# Reshaping a minibinder against a bacterial four helix bundle protein

Our target was a bacterial four helix bundle protein, with this sequence: MDANEKHTEGFIPAHGGYRNLITFQKAEIIYDGTVFFCNRYFSRYDRTKEQMIQAARSGKQNIAEASMASATSKETEIKLTNVARASLEELLIDYEDFLRTNKLTRWDRNHRLSLRFDELNKTPNATYDTFKKAIEHEDAEISANVLRSLSKVNIYLLGQQIISLEKAFIKEGGLRERMMHARLQYRNKK

We began from this minibinder: NEEKLKLKLNYIAWFIRKIIKLLKSLIKIINDDDDDDDEIQNLIRQIKIYLRALIMTIKEYEKKAN

Here is the predicted structure of the unmutated complex.
Amino acid sequence: MDANEKHTEGFIPAHGGYRNLITFQKAEIIYDGTVFFCNRYFSRYDRTKEQMIQAARSGKQNIAEASMASATSKETEIKLTNVARASLEELLIDYEDFLRTNKLTRWDRNHRLSLRFDELNKTPNATYDTFKKAIEHEDAEISANVLRSLSKVNIYLLGQQIISLEKAFIKEGGLRERMMHARLQYRNKK
Amino acid sequence: NEEKLKLKLNYIAWFIRKIIKLLKSLIKIINDDDDDDDEIQNLIRQIKIYLRALIMTIKEYEKKAN
Repeated sequence: MDANEKHTEGFIPAHGGYRNLITFQKAEIIYDGTVFFCNRYFSRYDRTKEQMIQAARSGKQNIAEASMASATSKETEIKLTNVARASLEELLIDYEDFLRTNKLTRWDRNHRLSLRFDELNKTPNATYDTFKKAIEHEDAEISANVLRSLSKVNIYLLGQQIISLEKAFIKEGGLRERMMHARLQYRNKK
Repeated sequence: NEEKLKLKLNYIAWFIRKIIKLLKSLIKIINDDDDDDDEIQNLIRQIKIYLRALIMTIKEYEKKAN
């Protein structure tokens, strides 16, 4: 085997490991649900529709890109995970704005259906079908609140992921930085 | 601790550099005859997301500095 890197013929395949991430799976459900929601509640020409769909897409795509970067740069992985979280925060605000401007109620954690959504969010190997009845519900209040709940949970999970990645990066970076400072101090004493 | 604060400052700088690059690209499209509305909307969307990431990171920095 050549000591230099081996370049795979043609295309370097996408890192399939991100499809196993809970945060990616939820982002996929959120994206599909946002497309359905926007098609039902916004006209084709509404700029909000395009903005919401693209925020959901950006959340999903940046999780995948962060995972693909993990093999080469942990700093890039952290930065892209932060972008994914910010994208979903934009989407969360859009659902909250929808509820408020349509005079619908944003449910707190103690609401009966919020408790049910919390249970659904803990479902192992969840898919769109897990949330389909709520996402595609005729009542816009239910539909917006379940998508808000999914978004909020995924933002939290991404935050925990960032904390874990930061701890690992700081441990590696701290060792390199101490070595650099020791070298500079030695040279300056000459 | 100080290592986490330094890391947050590195993210802040990185997000600022990305925003500056995106703003320069937007200005270039506006100044050129290539008025692709889809590309302009795409750049504006990216700028908004990076601004959000920047604001969230600044808030985290402020909490850690306390």

Every structure and every shift in binding came from a computer's assessment of predicted interfaces, not from measurement.

## The middle of the first helix

The first variant was p.Tyr11Ile/p.Asp37Glu. Binder Tyr11 rested against target Ile78 and Glu166, while Asp37, on the binder's second helix, had no lasting partner. The calculation strongly favored the pair, which became the running best. Ile11 only grazed target Ile78, Lys79 and Glu166, Glu37 brushed target Arg47, and binder Phe15 gained contact with target Val83. Perhaps removing the bulky ring let the helix settle, though neither change was tested alone.

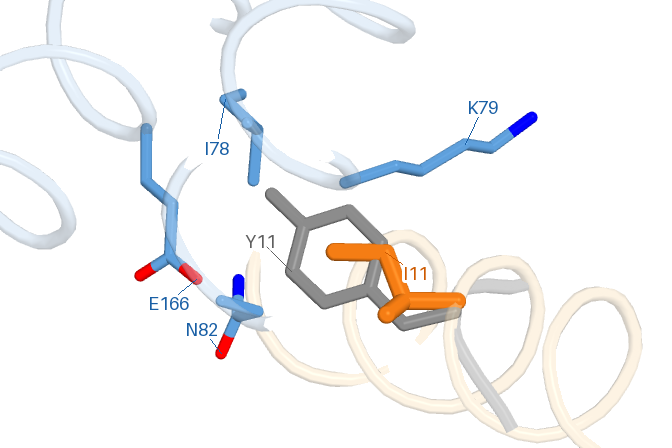
Binder p.Tyr11Ile, old side chain gray and new orange, with target Ile78, Lys79, Asn82 and Glu166 in blue. Throughout, dashed lines are the polar contacts of just the one model drawn; only those that persist from model to model count as bonds in the text.

Next, p.Trp14Phe shrank a binder ring lying against target Lys79. The calculation was indifferent, so tryptophan stayed. Phenylalanine met the same lysine, suggesting that either ring could cover its hydrocarbon stem.

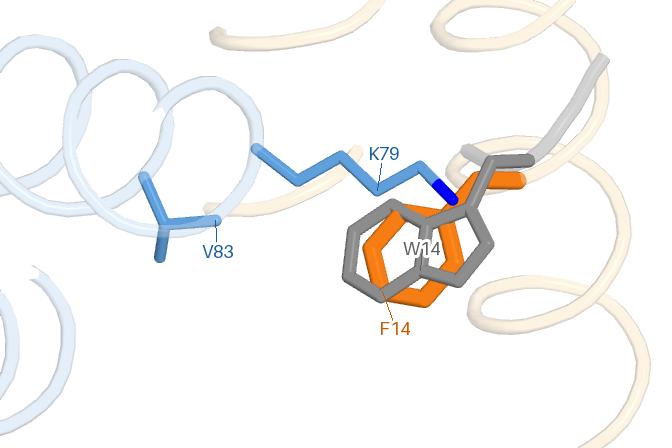
Binder p.Trp14Phe beside target Lys79 and Val83.

## Around target Glu90 and Glu166

In p.Glu37Leu/p.Arg52Lys, binder Glu37 had skimmed target Arg47, and binder Arg52 had lain across target Ala86, Glu89 and Glu90, forming a salt bridge with the last. This variant was disfavored and dropped. Leu37 found no stable partner, and Lys52 lost the bridge and the Glu89 contact. Lysine may have fitted less well, but either change could have contributed.

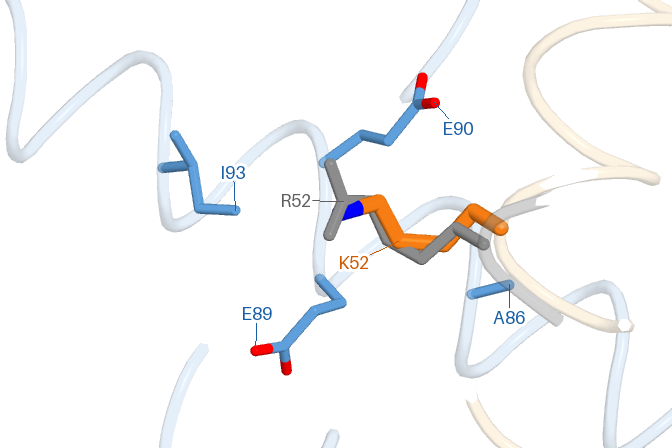
Binder p.Arg52Lys with target Ala86, Glu89, Glu90 and Ile93.

Then came p.Leu7Met/p.Ala53Asp. Binder Leu7 nestled against target Glu166 and Phe169, and binder Ala53 lightly touched target Asn82 and Ala86. The calculation heavily disfavored the result, and we left it behind. The binder could not be placed reliably, so there were no new contacts to interpret. One guess was that aspartate forced a charge into a space suited to a methyl group, though methionine could not be cleared.

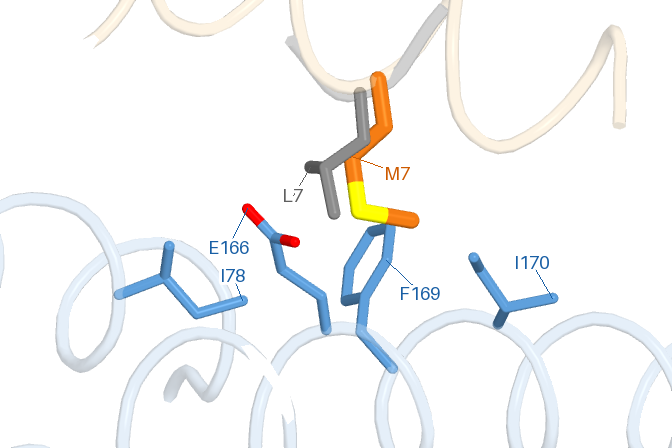
Binder p.Leu7Met, overlaid on the earlier pose, with target Ile78, Glu166, Phe169 and Ile170.

What about p.Glu60Lys, reversing a binder charge that paired with target Arg85? It was disfavored, and glutamate remained. Lys60 bridged to target Glu166 instead, while binder Phe15 lost target Val83. Switching partners may have disturbed the packing elsewhere.

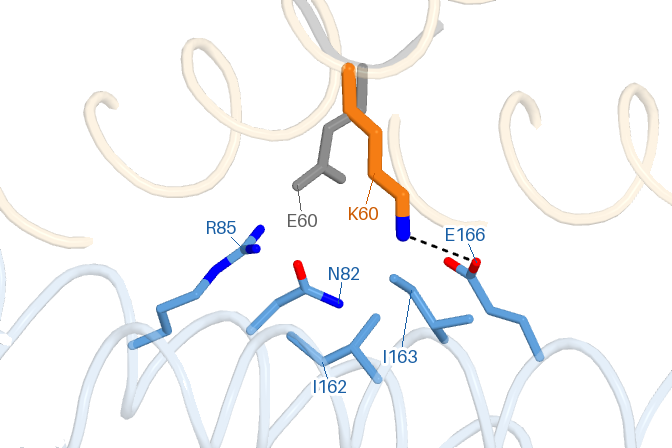
Binder p.Glu60Lys among target Asn82, Arg85, Ile162, Ile163 and Glu166.

We moved to p.Glu3Asp/p.Lys8Glu/p.Arg45Lys. Binder Glu3 touched target Ile170 near the like-charged Glu177, binder Lys8 formed a salt bridge with target Glu166, and binder Arg45 leaned on target Gln54. The calculation disfavored the combination, leaving the running best intact. Asp3 kept Ile170, which binder Leu7 also reached, and Lys45 shifted to target Gln51. Glu8 now faced the negative Glu166, and binder Glu60 lost its bridge to target Arg85. Repulsion at position 8 was a plausible cause, but was never isolated.

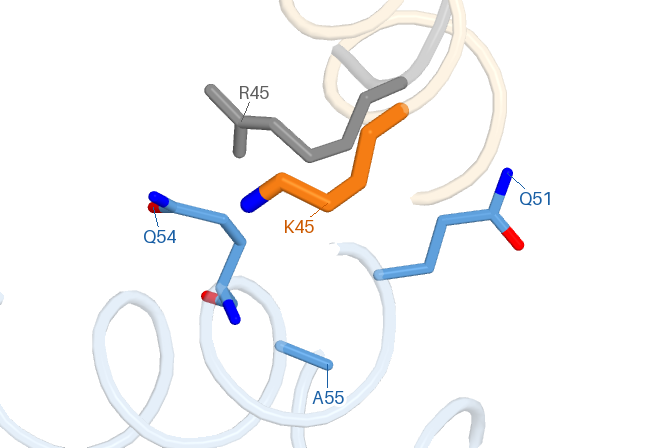
Binder p.Arg45Lys near target Gln51, Gln54 and Ala55.

Now p.Arg52Lys came alone, replacing the binder arginine that spanned target Ala86, Glu89 and Glu90. It was disfavored by the calculation and set aside. This time lysine preserved those contacts, including the Glu90 salt bridge, so they did not explain the loss. Arginine's broad, flat guanidinium group may have offered something beyond charge.

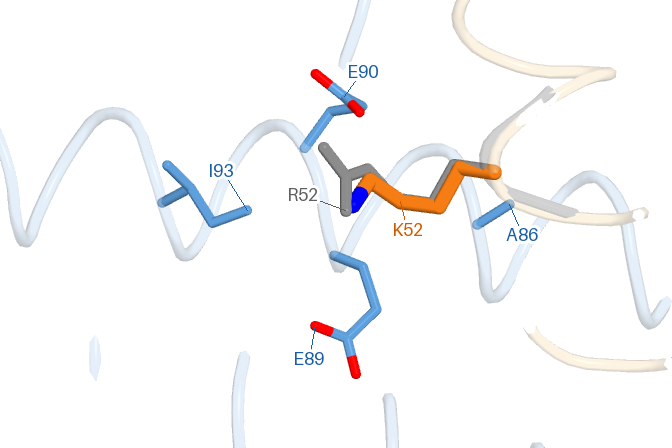
Binder p.Arg52Lys facing target Ala86, Glu89, Glu90 and Ile93.

Near the binder's amino terminus, p.Lys4Met replaced a lysine resting on target Ile170. The calculation favored it, and it joined the running best. Met4 kept Ile170 and also lay against target Glu166. A flexible, uncharged side chain probably suited that partly greasy surface better.

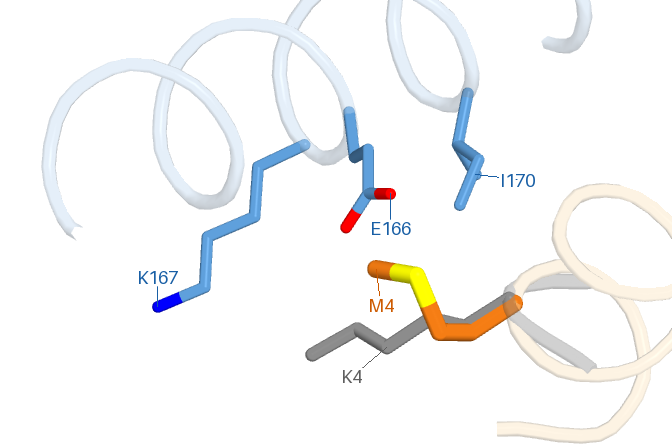
Binder p.Lys4Met with target Glu166, Lys167 and Ile170.

## Along the second helix

With p.Ile49Gln, a polar side chain replaced a binder isoleucine that sat against target Ser87. The variant was disfavored, so isoleucine stayed. Gln49 made hydrogen bonds to target Ser58 and Ser87 and touched Val83, while binder Gln41 lost target Arg47. Polar groups must shed water to enter an interface, and these bonds may not have repaid that cost.

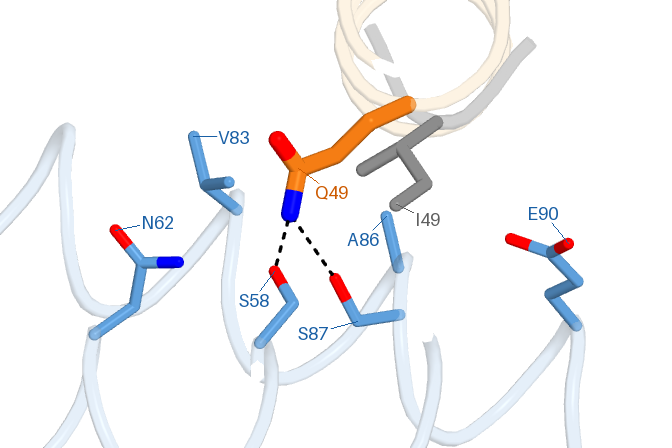
Binder p.Ile49Gln amid target Ser58, Asn62, Val83, Ala86, Ser87 and Glu90.

The next variant was p.Lys48Arg/p.Met56Gln/p.Glu60Ser. Binder Lys48 just reached target Glu90, binder Met56 covered target Arg85 and Ala86, and binder Glu60 paired with that same arginine. The calculation had no real preference, and none of these changes was kept. Arg48 bridged to Glu90, Gln56 hydrogen-bonded to target Glu89, and Ser60 had no consistent partner. Elsewhere, binder Leu7 and Ile11 gained packing while binder Arg45 lost target Gln54. Gains and losses may have cancelled.

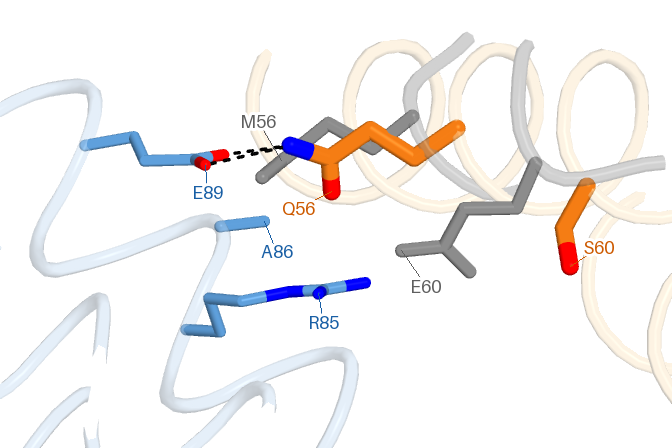
Binder p.Met56Gln/p.Glu60Ser beside target Arg85, Ala86 and Glu89.

In p.Asp38Ser/p.Asn42Ser/p.Met56Asn, binder Asp38 and Asn42 had lacked regular partners, whereas Met56 had rested on target Arg85 and Ala86. Favored by the calculation, this set became the running best. Hydrogen bonds appeared from Ser38 to target Glu50, Ser42 to target Gln54, Asn56 to target Glu89, and binder Gln41 to target Gln51. Binder Leu7 and Ile11 also settled against target Glu75 and Lys79, respectively. Short polar side chains seemed to suit this surface, and removing an acid near Glu50 may have helped, but no single change could claim the credit.

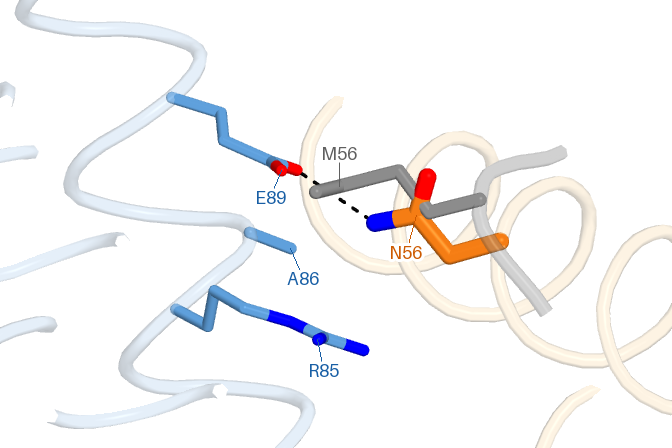
Binder p.Met56Asn with target Arg85, Ala86 and Glu89.

## Across the central face and toward target Gln51

Then we had p.Phe15Tyr/p.Gln41Asn/p.Arg52Leu. Binder Phe15 contacted target Asn82 and Val83, and binder Gln41 touched target Arg47 and hydrogen-bonded to Gln51. Binder Arg52 still spanned target Ala86, Glu89 and Glu90. The calculation strongly disfavored the variant, and it was discarded. Tyr15 traded Asn82 for target Lys79, bonding to its backbone, and Asn41 bonded to Arg47. Leu52 kept only Ala86, while binder Glu37 and Ser42 also lost interactions. The missing Glu90 salt bridge was a likely contributor, although the changes could not be separated.

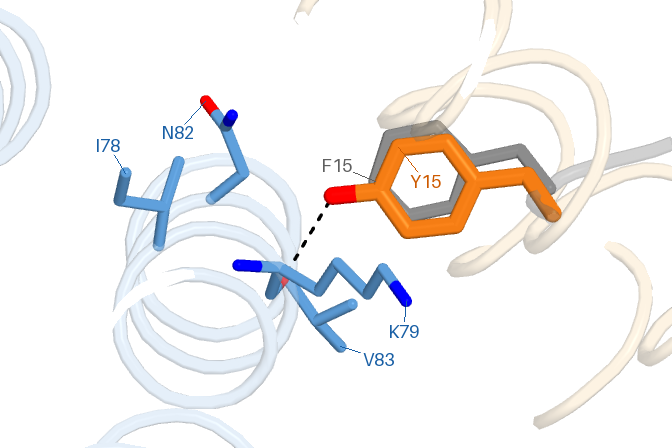
Binder p.Phe15Tyr among target Ile78, Lys79, Asn82 and Val83.

A single change, p.Arg52Tyr, put a ring where the binder's arginine met target Ala86, Glu89 and Glu90. It was disfavored by a wide margin, and arginine stayed. Tyr52 touched only Glu90, and binder Gln41 and Ser42 lost hydrogen bonds to target Gln51 and Gln54. Binder Lys48 took up a salt bridge with Glu90 without rescuing the variant. Arginine's shape and charge together apparently helped seat the whole helix.

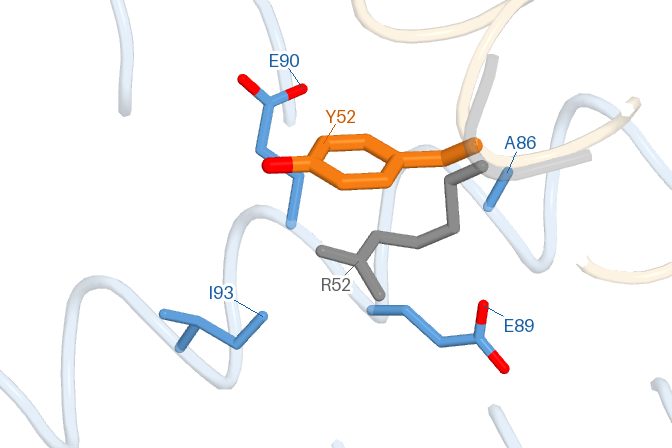
Binder p.Arg52Tyr against target Ala86, Glu89, Glu90 and Ile93.

For p.Asp32Ser/p.Lys48Arg, binder Asp32 had no lasting target contact, and binder Lys48 lay against target Glu90. The result was neither favored nor disfavored, so the running best stood. Ser32 remained unengaged, and Arg48 added a salt bridge to Glu90. Perhaps that acid, already paired with binder Arg52, had little more to give.

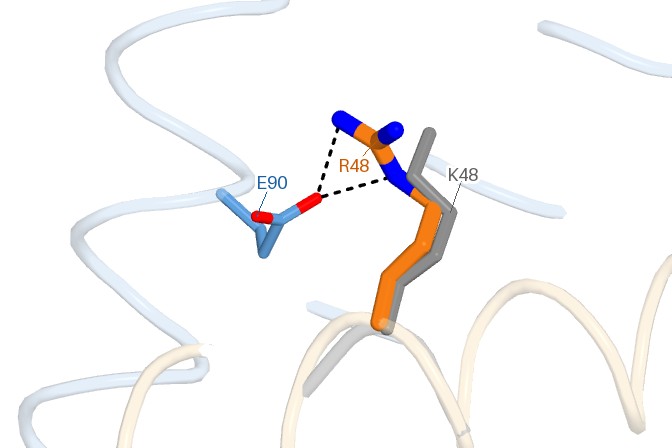
Binder p.Lys48Arg beside target Glu90.

In p.Gln41Asn/p.Lys59Glu, binder Gln41 had engaged target Arg47 and Gln51, while binder Lys59 had no regular partner. The calculation rated the variant about level, and it was not carried forward. Asn41 touched both residues and hydrogen-bonded to target Glu50 and Gln51, while Glu59 stayed free. The shorter amide seemed able to do a similar job.

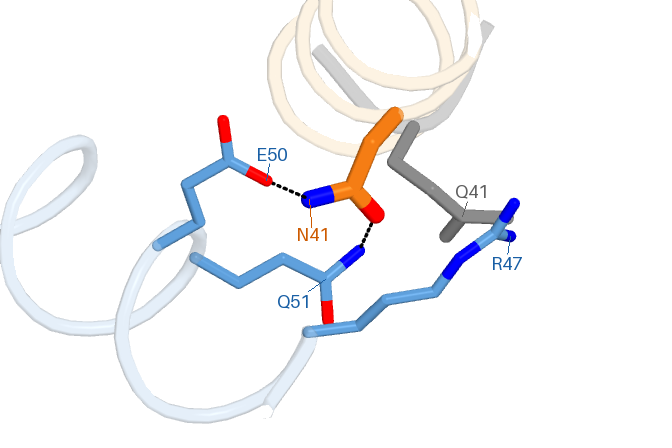
Binder p.Gln41Asn with target Arg47, Glu50 and Gln51.

## The whole interface

The overall best carried p.Lys4Met/p.Tyr11Ile/p.Asp37Glu/p.Asp38Ser/p.Asn42Ser/p.Met56Asn. The calculation strongly favored it over the start, and its interface was predicted with confidence.

Its sequence was: NEEMLKLKLNIIAWFIRKIIKLLKSLIKIINDDDDDESEIQSLIRQIKIYLRALINTIKEYEKKAN

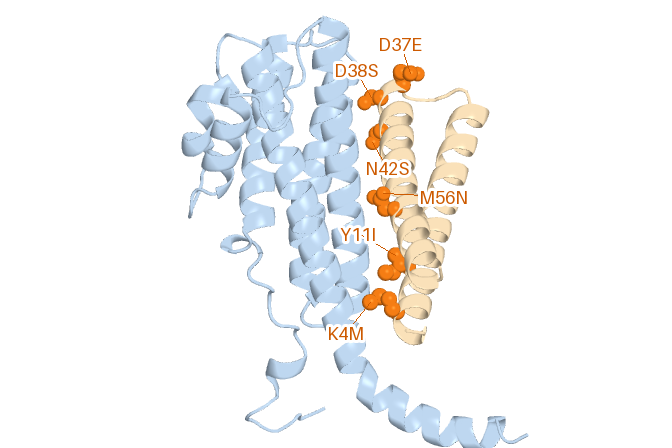
The final complex, target pale blue and binder pale orange, with side chains that differ from the start as orange spheres.

So what did this target want? On the binder's first helix, the predictions favored a nonpolar face. Met4 and Leu7 lay around target Glu166 and Phe169, Ile11 and an aromatic residue at 14 met target Lys79, and Phe15 covered target Asn82 and Val83. Binder Lys8 supplied a positive charge opposite Glu166.

On the second helix, the clearest predicted preference was arginine at binder position 52, facing target Glu90. Isoleucine was preferred to glutamine at binder 49, and glutamate to lysine at binder 60, opposite target Arg85. Binder Arg45 ended up bridging target Glu90 and Asp94. Short polar side chains at binder 38, 42 and 56 were favored as a group, bonding to target Glu50, Gln54 and Glu89, while binder 41 and 48 tolerated conservative swaps.

The predictions argued against replacing binder Arg52, even with lysine, and, less certainly, against acids at binder 8 and 53. They also cautioned against adding hydrogen bonds or salt bridges at the expense of existing packing.